The binder covers a patch of the urease accessory protein UreF from Actinomycetota where several helices meet stretches of loop. Prolines, leucines and a valine offer nonpolar footing among arginines and aspartates, and one loop leaves its backbone open to hydrogen bonding. All structures and binding effects described here are inferred by computation, and none has been observed experimentally.

Target sequence: MSSLATLLTLADSRLPTGGHVHSGGVEEAVTSGLLTDLVTLRAYLVRRIRTSGMVAASVAVAVHTGDLDPAAADAETDARTPAPAARDASRAQGRGLVRLARRVWPQQPWDTLGPRPHLPVAAGAVGAAAKLDPGQTALSVVYTTMTGSATAAQRLLALDPADVAALTFELSELCDAVAAESIAGLADLSDPLLDVLAQRHAERDRPLFVS

Starting sequence of the 71-residue minibinder: MKTLREILEEKAKYSDGKKKERAKELLKFIDKKDLDSSDEGFIFSLKLHKFFEENKGMTRDEVFKLIAEFV

Structure prediction before any mutation:
Amino acid sequence: MSSLATLLTLADSRLPTGGHVHSGGVEEAVTSGLLTDLVTLRAYLVRRIRTSGMVAASVAVAVHTGDLDPAAADAETDARTPAPAARDASRAQGRGLVRLARRVWPQQPWDTLGPRPHLPVAAGAVGAAAKLDPGQTALSVVYTTMTGSATAAQRLLALDPADVAALTFELSELCDAVAAESIAGLADLSDPLLDVLAQRHAERDRPLFVS
Amino acid sequence: MKTLREILEEKAKYSDGKKKERAKELLKFIDKKDLDSSDEGFIFSLKLHKFFEENKGMTRDEVFKLIAEFV
Repeated sequence: MSSLATLLTLADSRLPTGGHVHSGGVEEAVTSGLLTDLVTLRAYLVRRIRTSGMVAASVAVAVHTGDLDPAAADAETDARTPAPAARDASRAQGRGLVRLARRVWPQQPWDTLGPRPHLPVAAGAVGAAAKLDPGQTALSVVYTTMTGSATAAQRLLALDPADVAALTFELSELCDAVAAESIAGLADLSDPLLDVLAQRHAERDRPLFVS
Repeated sequence: MKTLREILEEKAKYSDGKKKERAKELLKFIDKKDLDSSDEGFIFSLKLHKFFEENKGMTRDEVFKLIAEFV
């Protein structure tokens, strides 16, 4: 069994995987006037946790446990990610995570994931390499989905960090519940507006975030 | 935060010309439970893709890019 500190390390927003340059569609939501304050941020995070967060966690668990091989999990992620720009962002982040993982666990067969695995596929393989329980792998995926969006919104809207932190504490039970549900099998969920926002971001002039 | 349905309803009500007609067309693929329910959003994406593929020969990605540009 891995230490709890390993889980905390993997969930840390300071992990040098390039994730901090991706807003998960938040930048487009802000500039479009859809996401403007803590109330709309809460709604955004709940919707993201319950849809793309749960889908990503379910894929990561399937890879972690070996229920799906990486190529099959990659195809399932493609099918569940309608926006081409969101698929590109997922693969860029997956590559970044594997680059870190090669440094930390150099003896693992990372090449079996292919050259640009989807982020959930990479996260599942990392969870297994780190010897997390599958529930911990699921939680790390859900939690980082939430905090990645929350951190981007805090920066873009100049929100008080204490208020954003309070919101993430408020949503922790939801993260736990979604992570637990994701263990049961692949999720077929989407939020079409969030998918649209991810695609519209790709056409932005002078974005602060890659995605 | 607004849903995709709410955005399309606003466009159908307040836009003119082709934008109004396109919003009305897209709204036909939404039922009352709305695009923001987890299952309904996924089902909407499948229905939309199937319709445009069968009637316009568009790929999944072409359809999604078209919607994203419009919304």

Initially, the binder's N-terminus lies against target Leu34, Tyr44, Arg47 and Leu193, its central loop follows the target loop around Ser190, and its fourth helix spans target Pro82 and Val196. Each mutant is made from, and compared with, the best design so far, called the current lead. Changed residues always belong to the binder, and the residues they touch to UreF.

The first mutant has tyrosine in place of Phe42, asparagine in place of Phe44 and tyrosine in place of His49. Phe42 touches target Asp188 and bonds to Ser190 through its backbone, Phe44 rests on Pro192, and His49 has no steady partner. In silico, these changes should raise affinity, and all are carried forward. The binder shifts: Tyr42 lies against Arg47, Arg50, Thr51 and Leu189, Asn44 hydrogen-bonds to Asp188, Tyr49 meets Pro82, and binder Ile43 pairs backbones with Ser190. Tyrosine suits arginine-rich surfaces and may help here, although no single change can be credited.

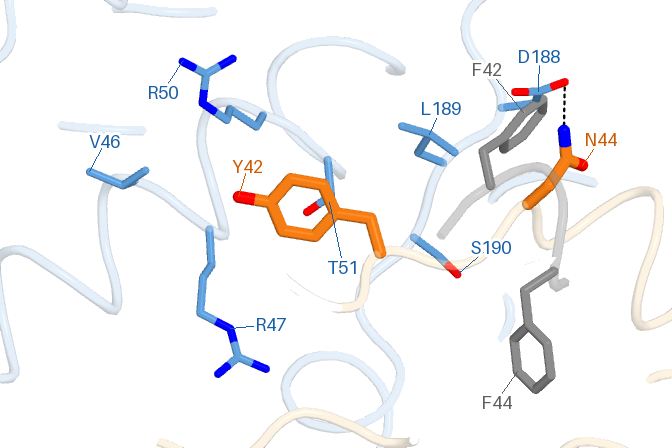
Tyr42 and Asn44 near target Arg47, Arg50 and Asp188, with the old binder overlaid on the new pose; old side chains are gray, new ones orange and target residues blue. In every panel, a dashed line is a polar contact in that particular model; the text goes by what most predictions agree on, which may be fewer bonds.

The next mutant has glutamate in place of Thr3, phenylalanine in place of Tyr49 and tyrosine in place of Phe64. Thr3 grazes target Arg47, Tyr49 touches Pro82, and Phe64 sits among Pro82, Ala83, Pro84, Asp195, Val196 and Gln199. In the model, the combination renders the binder far less sticky, and it is discarded. No reliable binding arrangement emerges, so contacts cannot explain the loss.

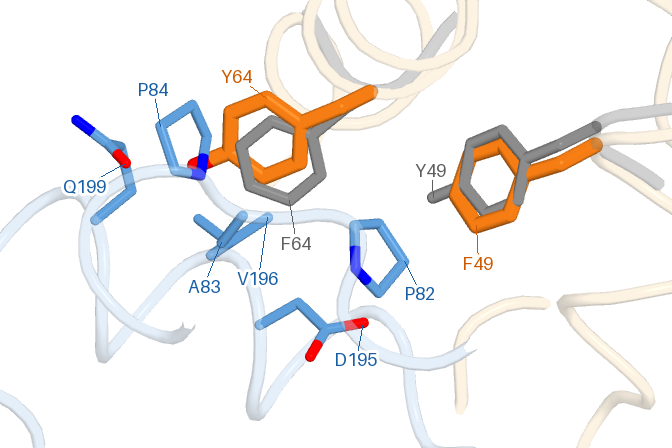
Tyr64 and Phe49 with target Pro82, Pro84, Asp195 and Val196.

Tyrosine in place of Phe64, at that same site, is now paired with leucine in place of Lys33, a second-helix residue without steady target contact. The predicted grip loosens, and the current lead stands. Tyr64 keeps its neighbours except Pro82, while Leu33 stays off the target. The added hydroxyl may be awkward in this partly nonpolar site.

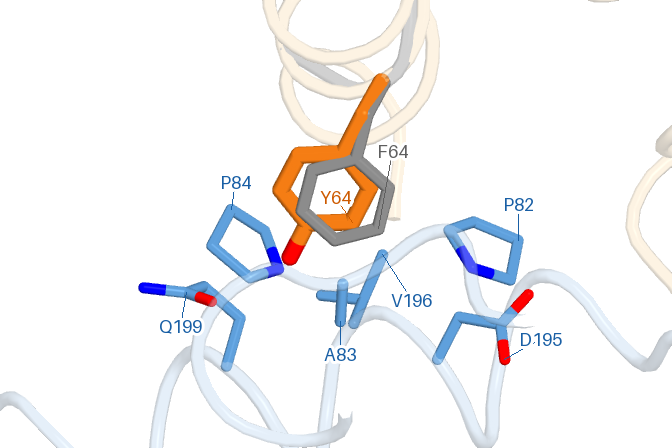
Tyrosine in place of Phe64 among target Pro82, Ala83, Pro84 and Val196.

Another mutant has leucine in place of Phe64 and arginine in place of Lys2, whose backbone bonds to target Arg47. When introduced together, they have essentially no effect on predicted binding and are not retained. Arg2 preserves the bond, which needs no particular side chain. Leu64 gives up Pro82 and Pro84 but holds the other partners, suggesting that nonpolar character matters more here than a ring or contact with Pro82.

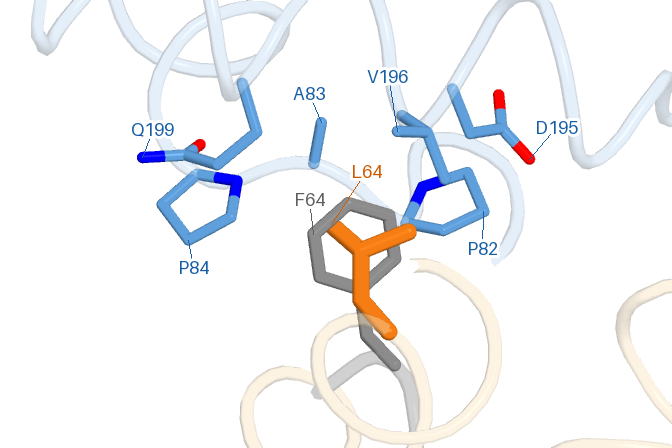
Leucine in place of Phe64 beside target Ala83, Asp195, Val196 and Gln199.

At the chain ends, tyrosines go in place of Met1 and Lys2, and asparagine in place of Val71. Met1 nestles among target Leu34, Tyr44, Arg47 and Leu193 and, like Lys2, bonds to Arg47 through its backbone; Val71 touches Leu193 and Val196. With the binder so modified, its computed affinity falls sharply. The model cannot place it with confidence, perhaps because nonpolar contacts at both ends are disturbed at once.

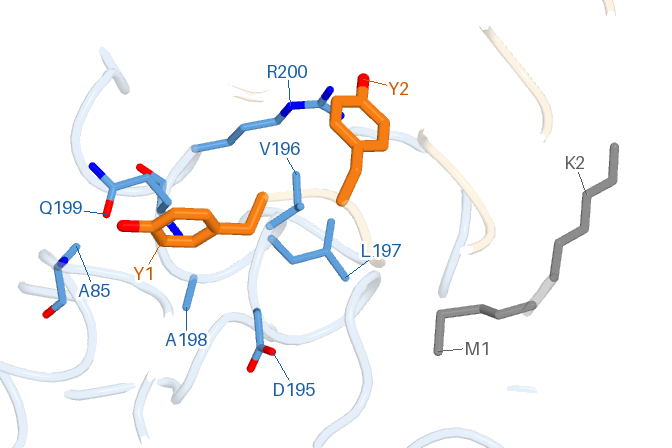
Tyr1 and Tyr2, with the mutant overlaid on the earlier pose and target Ala85 and Asp195 through Arg200 drawn.

Tryptophan is then tried in place of both Met1 and Ile43, the loop residue that pairs with target Ser190 and touches Pro192. The prediction is that this leaves the binder binding less tightly. Trp43 keeps both interactions, whereas Trp1 reaches Leu194 but loses Leu34 and the bond to Arg47. Its bulk may displace the terminal backbone.

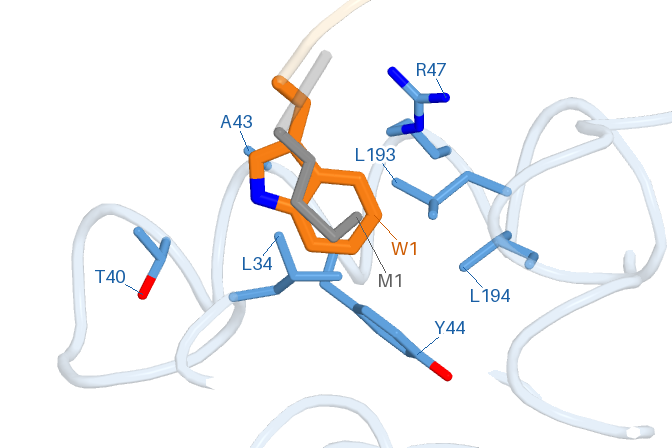
Tryptophan in place of Met1 near target Leu34, Tyr44, Arg47 and Leu194.

Phenylalanine in place of Met1 comes with arginine in place of Ser45, which hydrogen-bonds to the backbone of target Asp188 through both its own backbone and its hydroxyl. In silico, the pair should lower affinity. Arg45 gains a bond to Ser190 and a salt bridge to Asp195, but the hydroxyl bond disappears, as does binder Asn44's bond to Asp188. Phe1 keeps methionine's neighbours without bonding to Arg47. The lost hydrogen bonds plausibly outweigh the gains.

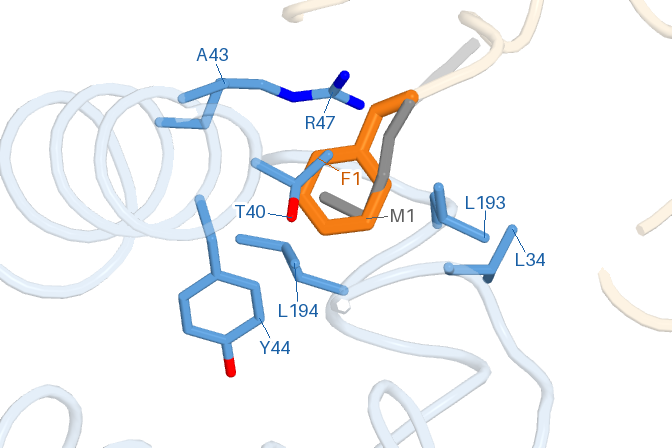
Phenylalanine in place of Met1 among target Leu34, Tyr44, Arg47 and Leu193.

The following mutant has threonine in place of Met1 and alanine in place of Asn44, the partner of target Asp188. As modelled, these changes render the binder less sticky. Thr1 touches only Arg47. Ala44 takes up Ser190 and Pro192, while binder Ser45 loses its bonds to Asp188. Either the thinner terminal packing or the rearranged loop could be responsible.

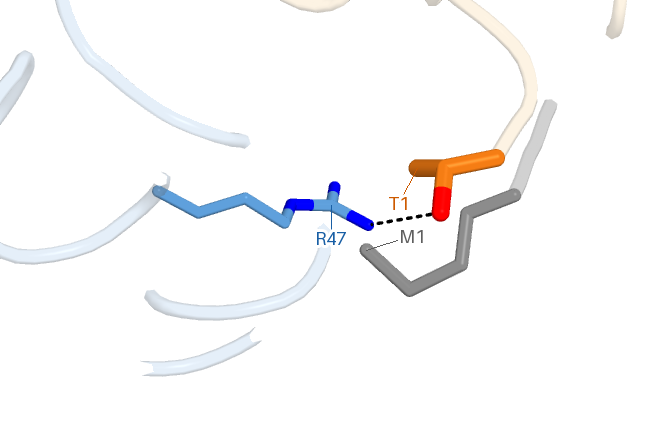
Threonine in place of Met1 beside target Arg47, with the old binder overlaid on the new pose.

Next come histidine in place of Ser45, isoleucine in place of Leu46 and aspartate in place of Arg60. Ser45 bonds to target Asp188, Leu46 touches Ala79, Arg80 and Asp188, and Arg60 forms a hydrogen bond and salt bridge with Asp78 while lying near the like-charged Arg87. The predicted grip neither tightens nor loosens appreciably, so the current lead is kept. His45 bonds to the Ala79 backbone and meets Arg80, Pro82 and Ser190, Ile46 preserves leucine's contacts, and Asp60 disengages. Gains and losses may cancel.

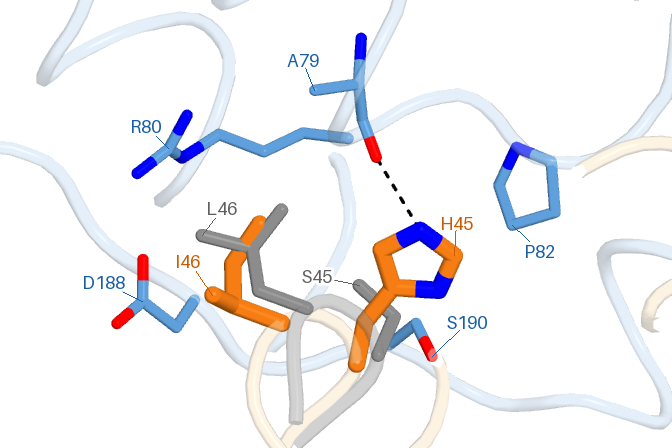
His45 and Ile46 with target Ala79, Arg80, Pro82, Asp188 and Ser190.

Leucine in place of Lys33 returns, now with lysine in place of the loop residue Met58; neither original residue steadily touches UreF. When introduced into the current lead, they greatly improve predicted binding, and both are carried forward. Neither new side chain engages the target. Elsewhere, binder Leu4 and Ile7 gain Leu193 and Tyr42 gains Asp191, while Met1 and Leu46 shed some packing. These contacts do not readily explain so large a gain; an effect on the binder's own fold or charge is possible.

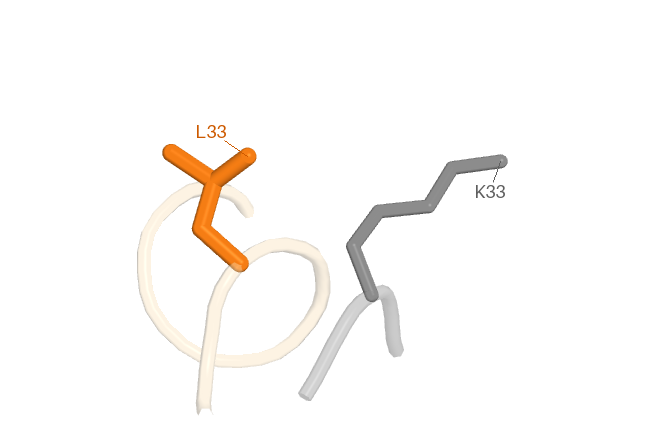
Leucine in place of Lys33, with the old binder overlaid on the new pose and no target residue near enough to draw.

On this background, tyrosine goes in place of Phe64, now touching target Pro82, Asp195 and Val196, and leucine in place of Ile67, which also touches Val196. The pair is expected to leave the binder binding far less tightly. No dependable complex is obtained. Every mutant containing Tyr64 has fared worse, which casts suspicion on the hydroxyl without isolating it.

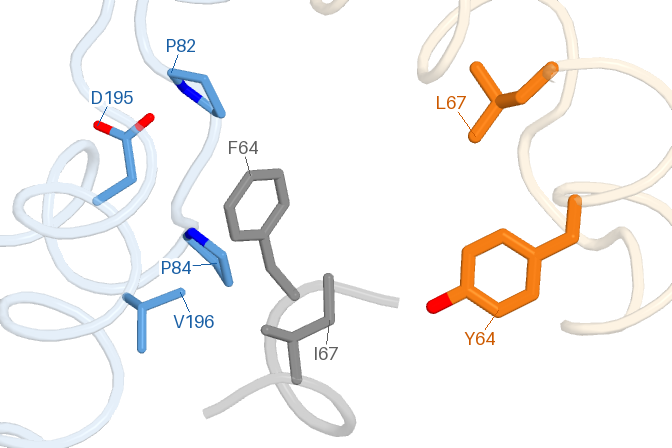
Tyr64 and Leu67, overlaid on the earlier pose, with target Pro82, Pro84, Asp195 and Val196.

Another mutant has lysine in place of Leu4, which lies on target Pro192, Leu193 and Val196, and methionine in place of Leu46, which touches Arg80. In silico, these changes should lower affinity greatly. The binder's position becomes uncertain, and putting a charge against a nonpolar patch is a plausible cause, though Met46 may contribute.

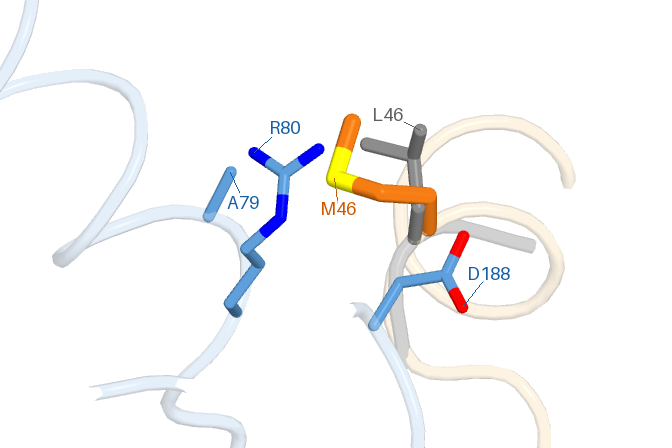
Methionine in place of Leu46 with target Ala79, Arg80 and Asp188.

Serine in place of Ala12 and glutamate in place of Asp39, both without steady partners, accompany leucine in place of Ile67, the neighbour of target Val196. In the model, the set renders the binder far less sticky. There is no trustworthy interface to inspect. Leu67 is shared with an earlier large loss, hinting that side-chain shape matters there, but it is never tested alone.

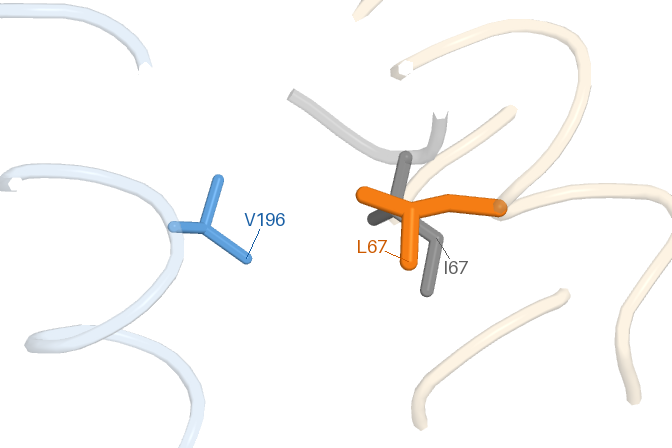
Leucine in place of Ile67 with target Val196.

The next combination is arginine in place of Met1, leucine in place of Ile43 and tyrosine in place of Leu46. Met1 now touches target Leu34 and Tyr44 and bonds to Arg47, Ile43 lies along Ser190 and Pro192, and Leu46 meets Arg80. The computed grip loosens markedly. Leu43 keeps its backbone pairing and Tyr46 adds Asp188, but Arg1 touches only Arg47, and the terminal backbone bonds to that residue vanish. Repulsion between the arginines probably contributes.

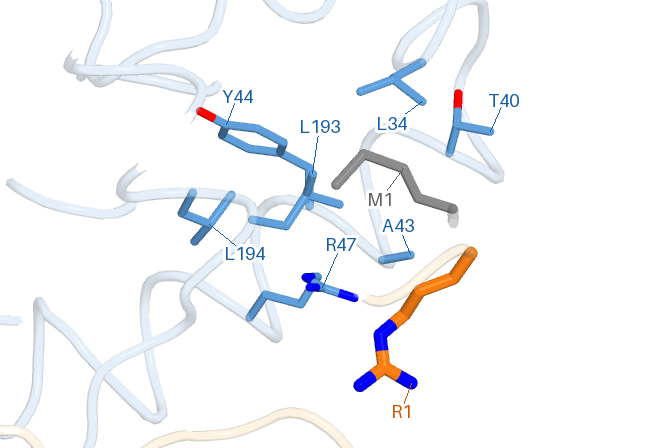
Arginine in place of Met1 near target Leu34, Tyr44 and Arg47.

Valine in place of Ile43, beside target Ser190 and Pro192, is combined with histidine in place of Ser45, which bonds to Asp188 and now touches Arg80 and Pro82. Introduced together, they impair predicted binding. Val43 retains isoleucine's partners, and His45 touches more of the target while exchanging a side-chain bond to the Asp188 backbone for one to the Arg80 backbone. The contacts give no clear reason for the decline.

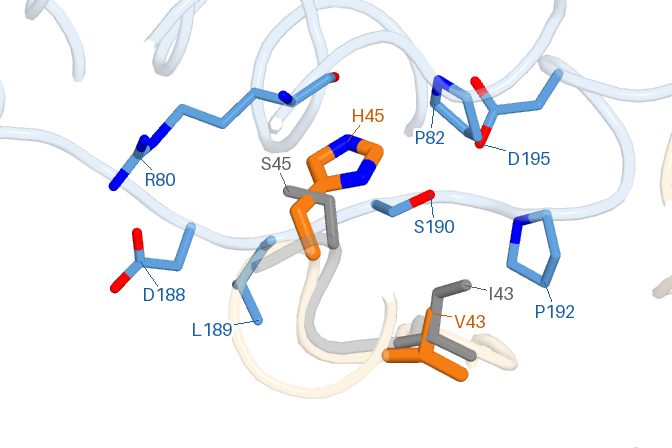
His45 and Val43 with target Arg80, Pro82, Asp188, Ser190 and Pro192.

A further mutant has methionine in place of Leu46, phenylalanine in place of Leu48 and leucine in place of Arg60. The original leucines touch target Arg80 and Pro82, respectively, and Arg60 touches Pro82 and bonds to the backbones of Asp78 and Ala79. With these modifications, modelled affinity falls steeply. Met46 and Phe48 broaden their contacts, but Leu60 disengages and binder Asp61 loses Pro84 and its salt bridge to Arg87. Since the Asp60 mutant also disengages without a net penalty, the wider disruption or the new third-helix side chains may matter more.

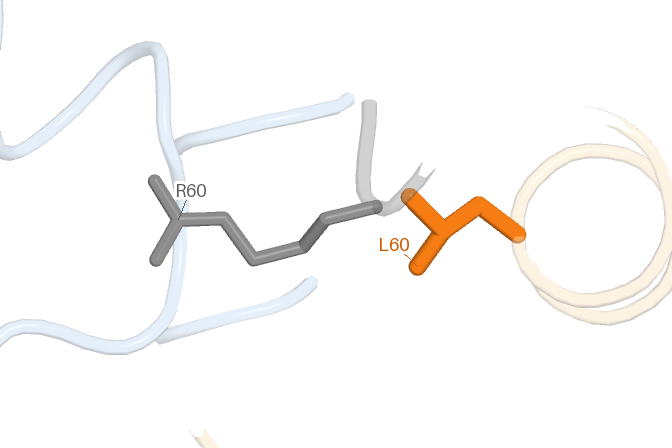
Leucine in place of Arg60, with the old binder overlaid on the new pose and no target residue within drawing range.

Lysine in place of that same Arg60 is tested with alanine in place of Leu35, which has no steady partner, and isoleucine in place of Gly41, which grazes target Pro192. These changes are predicted to leave the binder binding far less tightly. The model finds no convincing placement. A branched residue may prevent a loop conformation that glycine allows, but the cause is unresolved.

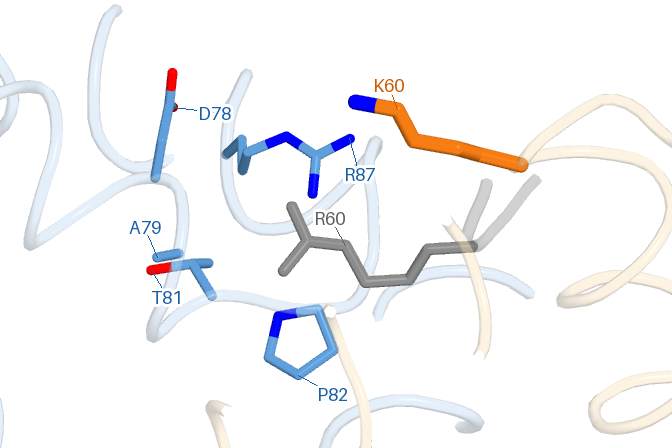
Lysine in place of Arg60 with target Asp78, Ala79, Pro82 and Arg87.

The best design overall carries Leu33, Tyr42, Asn44, Tyr49 and Lys58. It is predicted to bind far better than the starting design, with a confidently modelled interface.

Final sequence: MKTLREILEEKAKYSDGKKKERAKELLKFIDKLDLDSSDEGYINSLKLYKFFEENKGKTRDEVFKLIAEFV

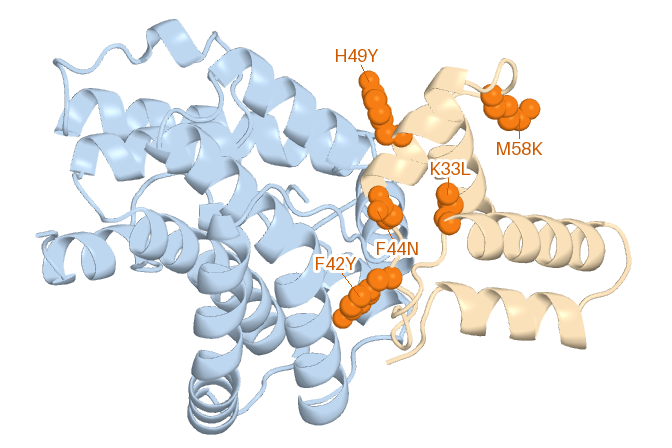
The final complex, with the target pale blue, the binder pale orange and side chains that differ from the start shown as orange spheres.

The predictions favor a binder that pairs its backbone with target Asp188 and Ser190 through positions 45 and 43, supported by tyrosine at 42 against target Arg47 and Arg50, isoleucine at 43, and small hydrogen-bonding side chains at 44 and 45. Around this core they favor nonpolar residues: binder Met1 against target Leu34 and Tyr44, binder Leu4 and Ile7 on target Leu193, and binder Phe64, Ile67 and Val71 on target Val196, with leucine apparently tolerated at 64. Binder Leu46, Leu48, Tyr49, Arg60 and Asp61 cover the target from Asp78 to Arg87, and the pairing of Leu33 with Lys58 helps from outside the interface.

Because changes always come in groups, the warnings are provisional. The predictions disfavor replacing binder Met1 with aromatic, short or positive residues, placing a charge at 4, adding bulk at 41, and using tyrosine at 64 or leucine at 67. Larger side chains that merely add contacts bring no dependable gain in predicted affinity, particularly when existing hydrogen bonds to target Arg47 or Asp188 are lost.